# Swapping side chains on a minibinder for an HxlR-family regulator

A tryptophan on a helix marked the binding site of this target, an HxlR-family transcriptional regulator from Pseudomonadota. The site also offered a spread of hydrophobic side chains, with histidines and charged residues among them.

Target sequence: MVPAKTENTNTKNAQGAFVHGRPYTKTPSGPLFTPCAPHSVLARLGDKWTILVISHLAVAPGHRLRFTVLKAGIEGITQRMLTLTLRNLERDGLLRRYQYPEVPARVEYELTDMGASMLPALEGFTLWIHENWRRIEGNRRDYDEAALEG

Starting 72-residue minibinder: MIDELERRFPSMAELIATFKQAGDSFMTQFLKARFVLRLRKFFREEKGEELTVEELREIVEELVRRQEEKMQ

Folding the sequences together gives this model.
């Protein structure tokens, strides 16, 4: 009936800020981001583990993988970070969790339709990088050379 | 077939090799996954073939390796 989902905006436990490269916001009123601000879609898109989980599920048949396969496939991720990332994505409806009554227990994760709908945005990001990366590297070089004139 | 793929997808392998040489694990993993998806679409639509994820990853690794050789 009533929307059961409630945003977790404006929690006071967040120190997330985006000023000076730190998670920080200057939007009104107290901390607007938490370290695990699952209600903030923008913060989630900036999280590399979220992007990698979505990307690995996207290549899998049926957009679906076991937890252990995800853990093994994402270089550098810890079990704690993967568990947190998956929990946040499930909570937001971007993936769904399947638990099978097997011994040992088997858990799988699958992108929902909403989760899969992020894939075109990721493609657009890839295309932008493709079109601009050489220019970015050149600009960096010019900047660095100018800085050495000190 | 690898020669054809190099002609069809010349910039993606170069981009991946660039980030890999820079030590950027996130970008390397992200772009490899995108390349797998592009190759899957290519094989389905233009070759009528459904390759496994493992086969596609092997192709991506070979294309990137060739690109790294060119960059030395």
């Amino acid at each position: 009936m009533v929307p059961a989902k409630t945003e977790n905006t404006n929690t006071k436990n967040a120190q997330g800020a985006f000023v000076h490269g730190r998670p920080y916001t200057k939007t009104p009123s107290g901390p607007l981001f938490t370290p695990c601000a699952p209600h903030s879609v923008l913060a989630r898109l900036g999280d590399k583990w979220t992007i990698l989980v979505i990307s690995h599920l996207a290549v899998a048949p049926g957009h679906r993988l076991r937890f252990t396969v995800l853990k093994a496939g994402i270089e550098g991720i810890t079990q704690r970070m993967l568990t947190l990332t998956l929990r946040n994505l499930e909570r937001d409806g971007l993936l769904r969790r399947y638990q099978y009554p097997e011994v040992p227990a088997r858990v799988e994760y699958e992108l929902t339709d909403m989760g899969a709908s992020m894939l075109p945005a990721l493609e657009g990001f890839t295309l932008w990088i493709h079109e601009n990366w050489r220019r970015i590297e050149g600009n960096r070089r010019d900047y660095d050379e100018a800085a050495l004139e000190g | 077939m690898i020669d054809e793929l190099e002609r069809r997808f010349p910039s993606m392998a170069e981009l991946i090799a660039t980030f890999k040489q820079a030590g950027d694990s996130f970008m390397t993993q992200f772009l490899k996954a995108r390349f797998v998806l592009r190759l899957r679409k290519f094989f389905r639509e233009e070759k009528g073939e459904e390759l496994t994820v493992e086969e596609l990853r092997e192709i991506v690794e070979e294309l990137v390796r060739r690109q790294e050789e060119k960059m030395q």

Every structure here was computed, and every verdict on binding is a prediction from the modeled interface rather than a measurement. Each variant was built from and compared with the parent, the best design up to that point. Swapped residues always belong to the binder.

## Ser11Thr + Glu14Asp + Phe26Ile + Val53Asn

Ser11 lay against target His130, Glu14 against Trp133 and Arg134, Phe26 against Lys48, Ile51 and Leu52, and Val53 against Val59. Per the model, these swaps probably lowered affinity, and they were dropped. Asp14 and Asn53 found hydrogen bonds, but the salt bridge to target Arg134 disappeared and Ile26 fell short of Ile51. Thinner packing may have outweighed the new bonds.

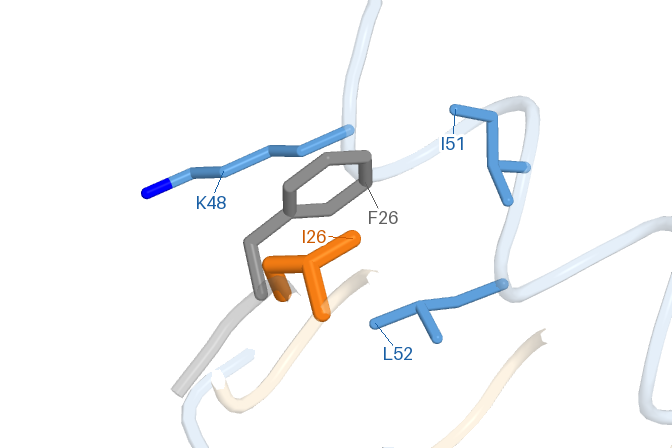
Phe26Ile, with the old side chain gray, the new one orange, and target Lys48, Ile51 and Leu52 blue. These views use one predicted model apiece and draw its polar contacts as dashes; the description keeps to bonds found in a majority of the models.

## Met12Phe + Phe43Leu + Val64Ile

Met12 rested on target Thr126, while Phe43 and Val64 had no lasting contact. The predicted effect was favorable, and this variant became the parent. Phe12 still met Thr126, and the other two stayed off the target. A rigid ring may have fitted better, but the contacts did not explain the gain.

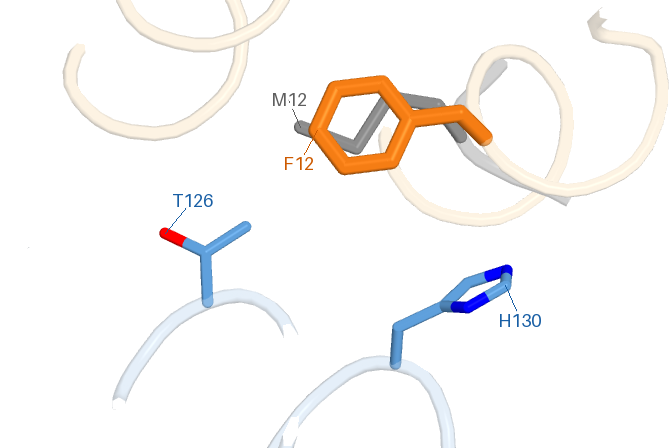
Met12Phe beside target Thr126 and His130.

## Phe12His + Arg34Leu

Both old residues touched target Thr126, and Arg34 formed a salt bridge with Glu123. The computed outcome was a loss of binding, so the parent stayed. Leu34 met target Leu122 and Thr126, while His12 lost contact. A polar ring was perhaps a poor substitute for phenylalanine.

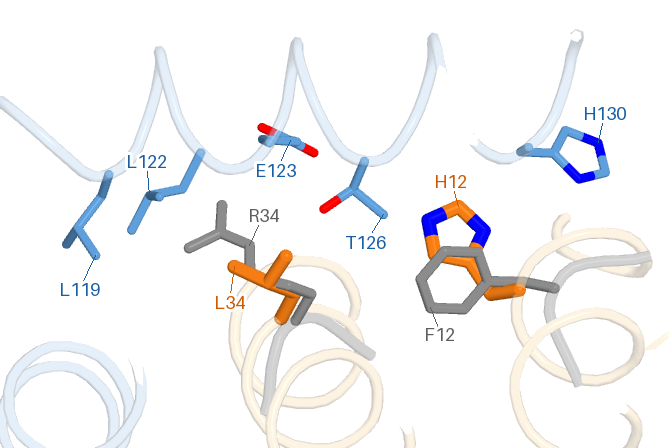
Arg34Leu and Phe12His near target Leu122, Glu123, Thr126 and His130.

## Leu15Ala + Ala33Leu

Leu15 nestled among target Ile129, His130 and Trp133, and Ala33 faced Ser55. The pair appeared detrimental to modeled binding and was discarded. Leu33 added target His56 and Val59, but Ala15 retained only His130. Shortening position 15 probably cost more than the larger residue at 33 could repay.

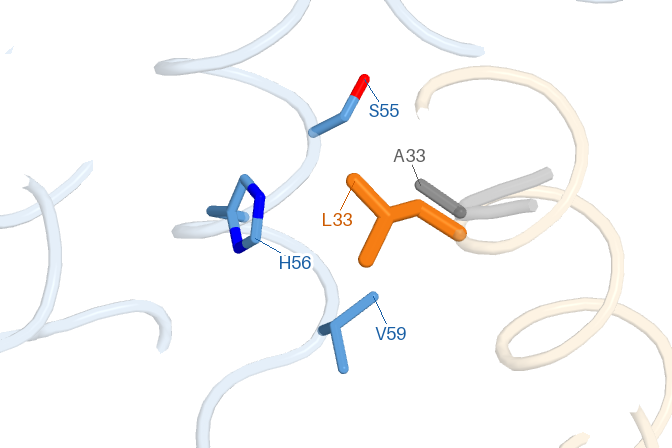
Ala33Leu beside target Ser55, His56 and Val59.

## Phe19Val + Phe30Leu

Phe19 covered target Ile129, and Phe30 sat among Ile51, Leu122 and Phe125. The variant was predicted to lose much affinity and was not kept. Val19 lost contact, and Leu30 traded target Phe125 for Thr126. Smaller side chains probably underfilled this hydrophobic surface.

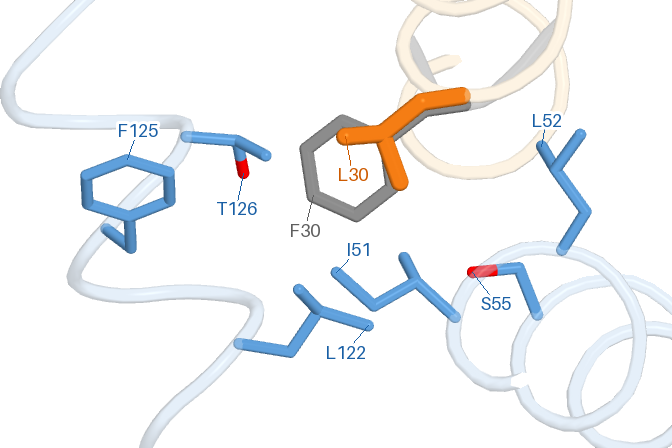
Phe30Leu among target Ile51, Leu122, Phe125 and Thr126.

## Phe19Glu + Ala33Pro + Arg40Val

Phe19 touched target Ile129, Ala33 touched Ser55, and Arg40 hydrogen-bonded to the Val59 backbone. Per the model, the swaps probably cut affinity sharply, leaving the parent in place. No reliable binding arrangement emerged. Proline may have disrupted the binder's second helix, and glutamate would suit a hydrophobic neighbor poorly.

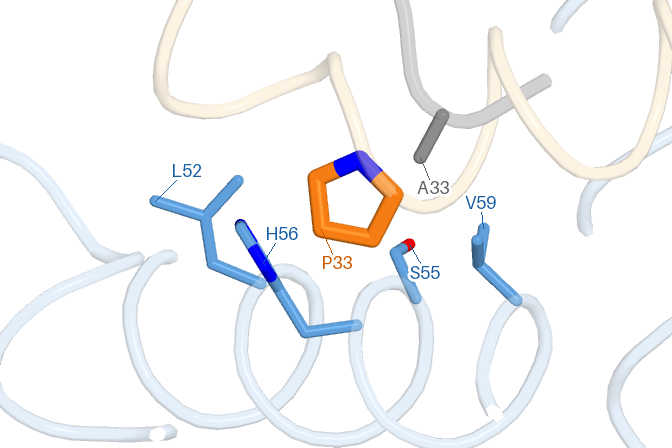
Ala33Pro laid onto the parent's pose, near target Ser55, His56 and Val59.

## Glu14Trp + Ser25His + Arg38Tyr

Glu14 paired with target Arg134, Ser25 hydrogen-bonded to Glu75, and Arg38 had no regular partner. The prediction was strongly unfavorable, and the parent stood. The binder could not be placed with confidence, so crowding by the new rings is only a guess.

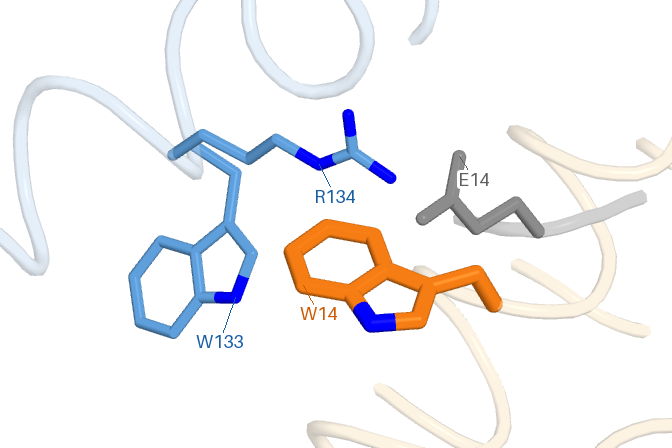
Glu14Trp beside target Trp133 and Arg134.

## Glu14Trp + Thr18Tyr + Phe26Lys + Val36Lys

Glu14 met target Arg134, Thr18 met Trp133, Val36 met Val59, and Phe26 spanned Lys48, Ile51 and Leu52. The computed outcome was a large loss of binding, and the set was rejected. Its placement was uncertain, but the lysines plausibly put charge where hydrophobic packing was needed.

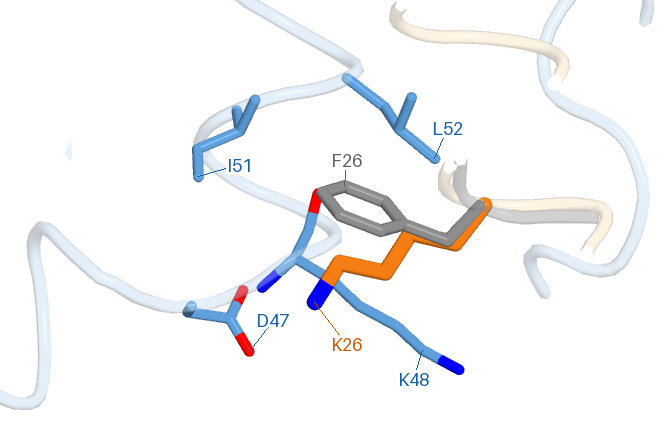
Phe26Lys laid onto the parent's pose, near target Lys48, Ile51 and Leu52.

## Lys20Arg + Gln29Glu + Val36Arg

Gln29 lay on target Leu52 and hydrogen-bonded to the Glu75 backbone, Val36 touched Val59, and Lys20 was free of the target. The swaps appeared highly detrimental to predicted binding and were dropped. No dependable complex formed in the model. Glu29 may have repelled target Glu75, or Arg36 may have crowded Val59.

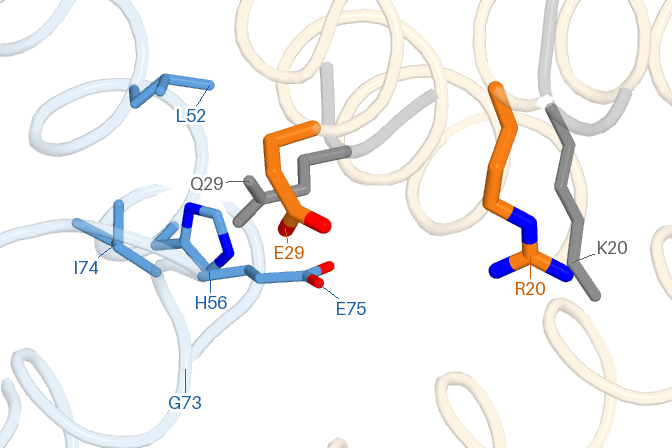
Gln29Glu and Lys20Arg, with target Leu52, His56 and Glu75.

## Arg34Ala + Val53Thr

Arg34 bridged to target Glu123 and touched Thr126, while Val53 leaned on Val59. The variant was expected to gain affinity and became the parent. Ala34 kept Thr126 without the salt bridge. Thr53 preserved the packing on target Val59 and added a hydrogen bond to its backbone. Threonine, shaped like valine but bearing a hydroxyl, plausibly helped, though neither swap was tested alone.

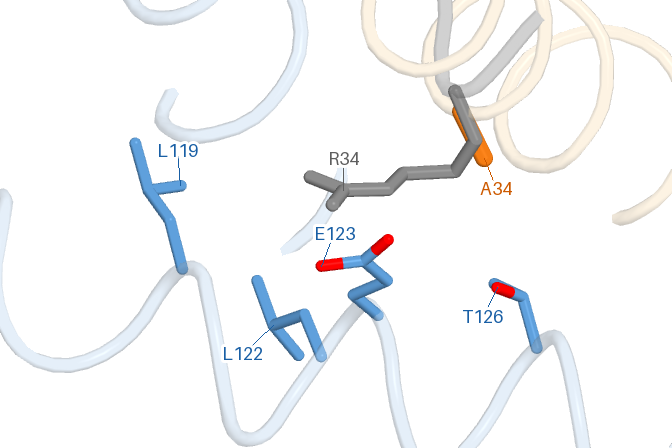
Arg34Ala near target Leu122, Glu123 and Thr126.

## Phe30Glu + Ala33Glu + Val36Thr

Phe30 contacted target Ile51, Phe125 and Thr126, with Ala33 on Ser55 and Val36 on Val59. Per the model, affinity probably fell steeply, so the parent remained. The new contacts could not be trusted, but stripping water from carboxylates to bury them would likely be costly.

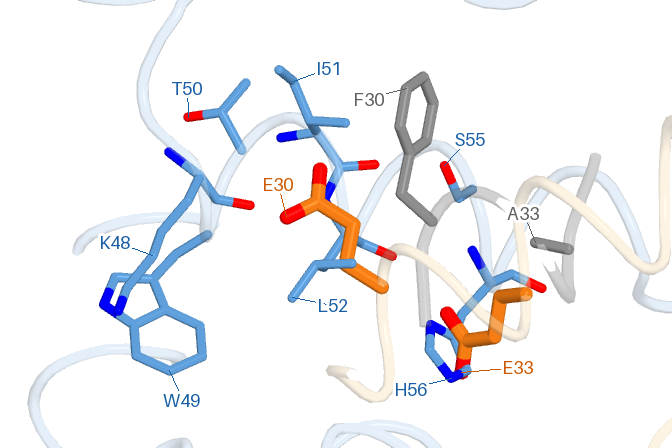
Phe30Glu and Ala33Glu laid onto the parent's pose, near target Ile51, Leu52 and Ser55.

## Leu31His + Ala33Leu

Leu31 rested on target Thr126 and Ala33 on Ser55. The predicted effect was strongly unfavorable, and the pair was set aside. The binder found no convincing position. Since Leu33 had fitted in an earlier variant, the polar His31 was the likelier cause.

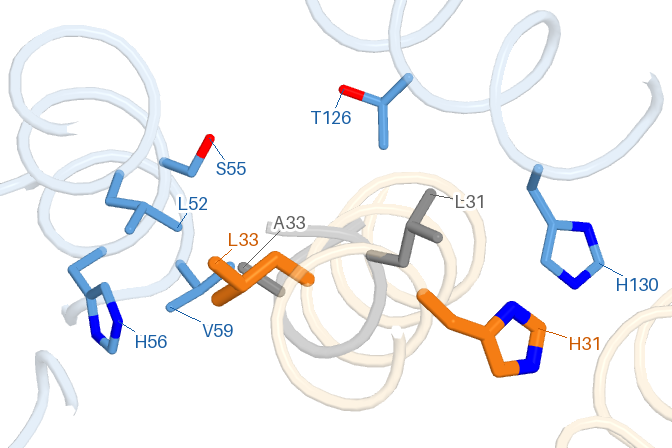
Ala33Leu and Leu31His, with target Ser55, Val59 and Thr126.

## Ser25Asp + Gln29Glu

Ser25 and Gln29 both hydrogen-bonded to target Glu75. The modeled outcome was a large loss of binding, and neither swap was kept. Asp25 lost contact, and Glu29 only grazed target Leu52. Charged carboxylates cannot donate hydrogen bonds, and they probably repelled Glu75 as well.

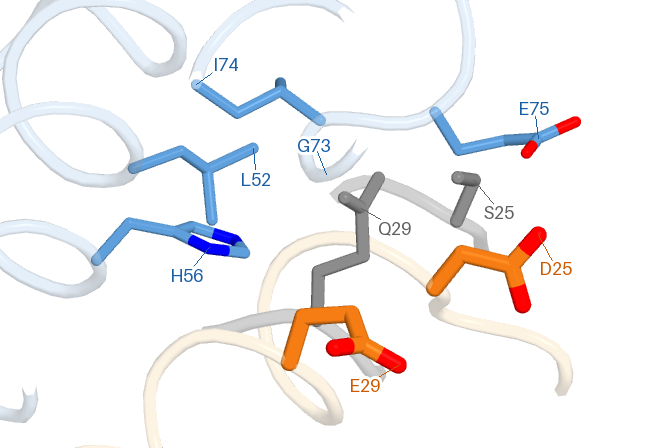
Gln29Glu and Ser25Asp near target Leu52 and Glu75.

## Ala33Leu + Glu61Asp

Ala33 touched only target Ser55, and Glu61 lay outside the interface. The pair appeared beneficial to predicted binding and was carried forward. Leu33 spread across target Ser55, His56 and Val59, binder Thr18 regained target Trp133, and Asp61 stayed clear. Leucine probably filled spare room, a benefit that its earlier companion swaps may have masked.

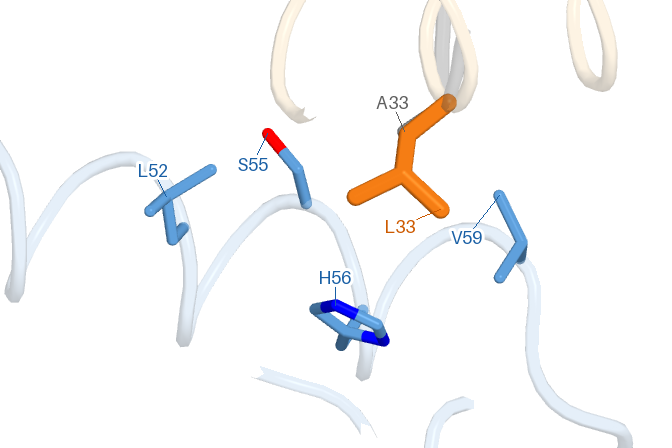
Ala33Leu among target Leu52, Ser55, His56 and Val59.

## Leu15Lys + Leu37Ile + Arg38Ala

Leu15 lay against target His130 and Trp133, and Leu37 against Ala58 and Val59; Arg38 lacked a steady partner. The variant was predicted to lose much affinity and was discarded. Lys15 gave up Trp133, Ile37 gave up Ala58, and binder Ser11 released target His130. A charge at position 15 may have loosened the binder's first helix from the target.

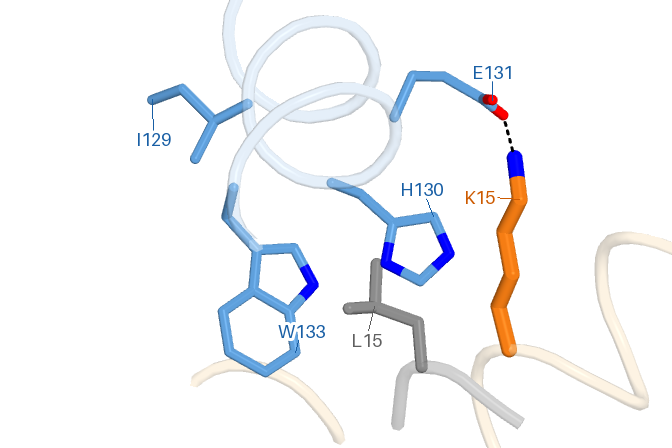
Leu15Lys near target Ile129, His130 and Trp133.

## Pro10Gly + Glu14Arg + Leu39Ile + Lys41Arg

Glu14 paired with target Arg134 and Lys41 brushed Glu123, while Pro10 and Leu39 made no lasting contact. Per the model, the swaps probably boosted affinity, giving a new parent. Arg41 formed a salt bridge with Glu123, and binder Phe12, Phe19 and Phe30 picked up target Thr126, Trp133 and Leu122, respectively. These gains may have outweighed placing Arg14 near the like-charged Arg134.

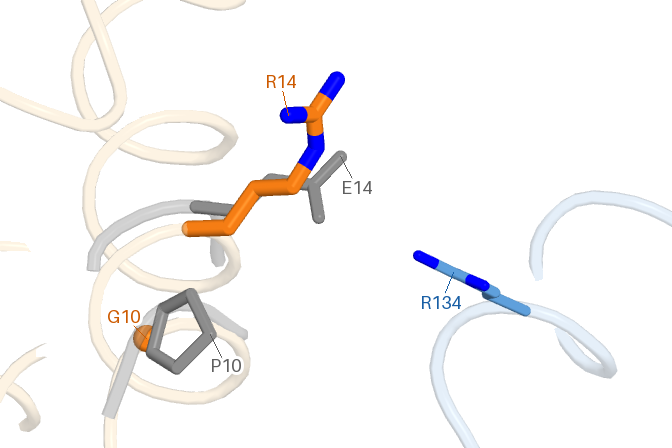
Glu14Arg and Pro10Gly, with target Arg134.

## Ser25Asp + Gln29Glu + Arg41Lys + Thr53Ala

Ser25 and Gln29 bonded to target Glu75, Arg41 to Glu123, and Thr53 to the Val59 backbone. The prediction was unfavorable, and the parent was retained. All those bonds vanished, and Asp25 sat near the negative Glu75. A new hydrogen bond from Glu29 to target His56 apparently could not compensate.

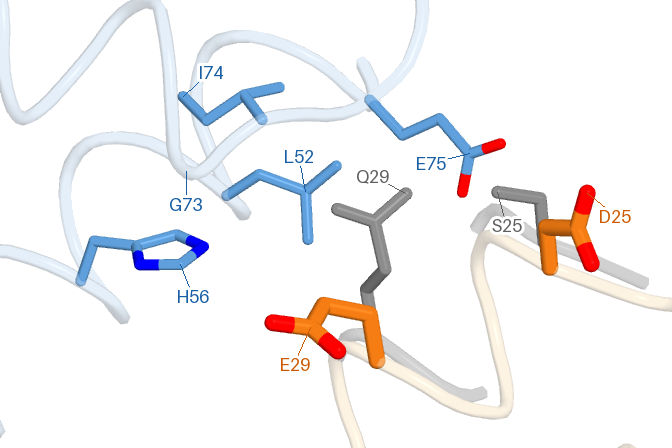
Gln29Glu and Ser25Asp beside target Leu52, His56 and Glu75.

## Gln29Glu + Arg38Ile

Gln29 engaged target Leu52 and Glu75, and Arg38 now touched Leu127. The computed outcome was a large loss of binding, so the parent stayed. Ile38 met target Glu123 and Leu127, while Glu29 exchanged Glu75 for His56. Binder Leu15, Phe19 and Phe26 each shed packing, suggesting that the disturbance spread across the interface.

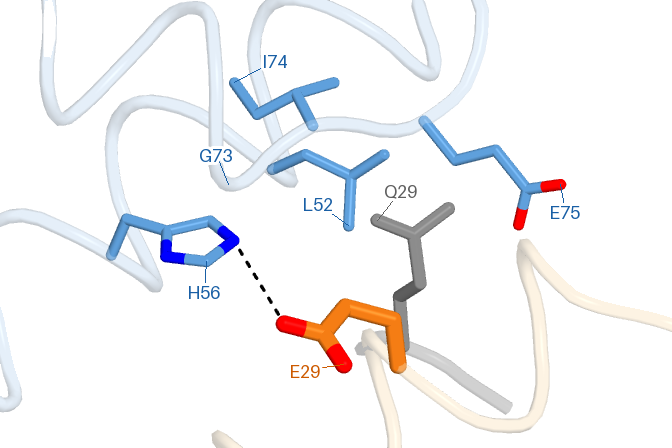
Gln29Glu near target Leu52, His56 and Glu75.

## What this target wants from a binder

The best design came from the Pro10Gly + Glu14Arg + Leu39Ile + Lys41Arg variant, which inherited Met12Phe + Phe43Leu + Val64Ile, Arg34Ala + Val53Thr and Ala33Leu + Glu61Asp. It was predicted to bind far better than the start, with a confidently modeled interface.

Final sequence: MIDELERRFGSFARLIATFKQAGDSFMTQFLKLAFVLRIRRFLREEKGEELTTEELREIVDELIRRQEEKMQ

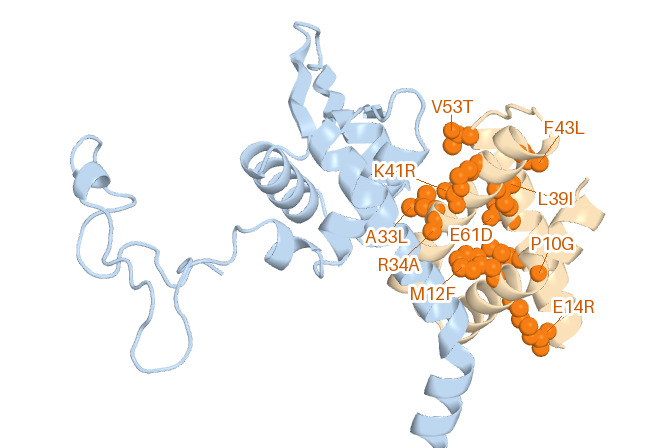
The final complex, with the target pale blue, the binder pale orange, and side chains changed from the start as orange spheres.

The predictions favored a broad hydrophobic face. On the binder's first helix, Phe12, Leu15 and Phe19 together covered target Thr126, Ile129, His130 and Trp133. On the second, Phe26 and Phe30 supplied large rings around target Ile51, while Leu33, Val36 and Leu37 gathered around Val59.

They also favored hydrogen-bond donors around that face: neutral Ser25 and Gln29 for target Glu75, Arg40 and Thr53 for the Val59 backbone, and positive Arg41 for Glu123. The original salt bridges from binder positions 14 and 34 were dispensable.

Because swaps always came in groups, lessons about single positions remain inferences. With that caution, the predictions argued against acids at binder positions 25 and 29, smaller or charged residues at 15, 19, 26 and 30, charge at 33 or 36, and proline within the second helix.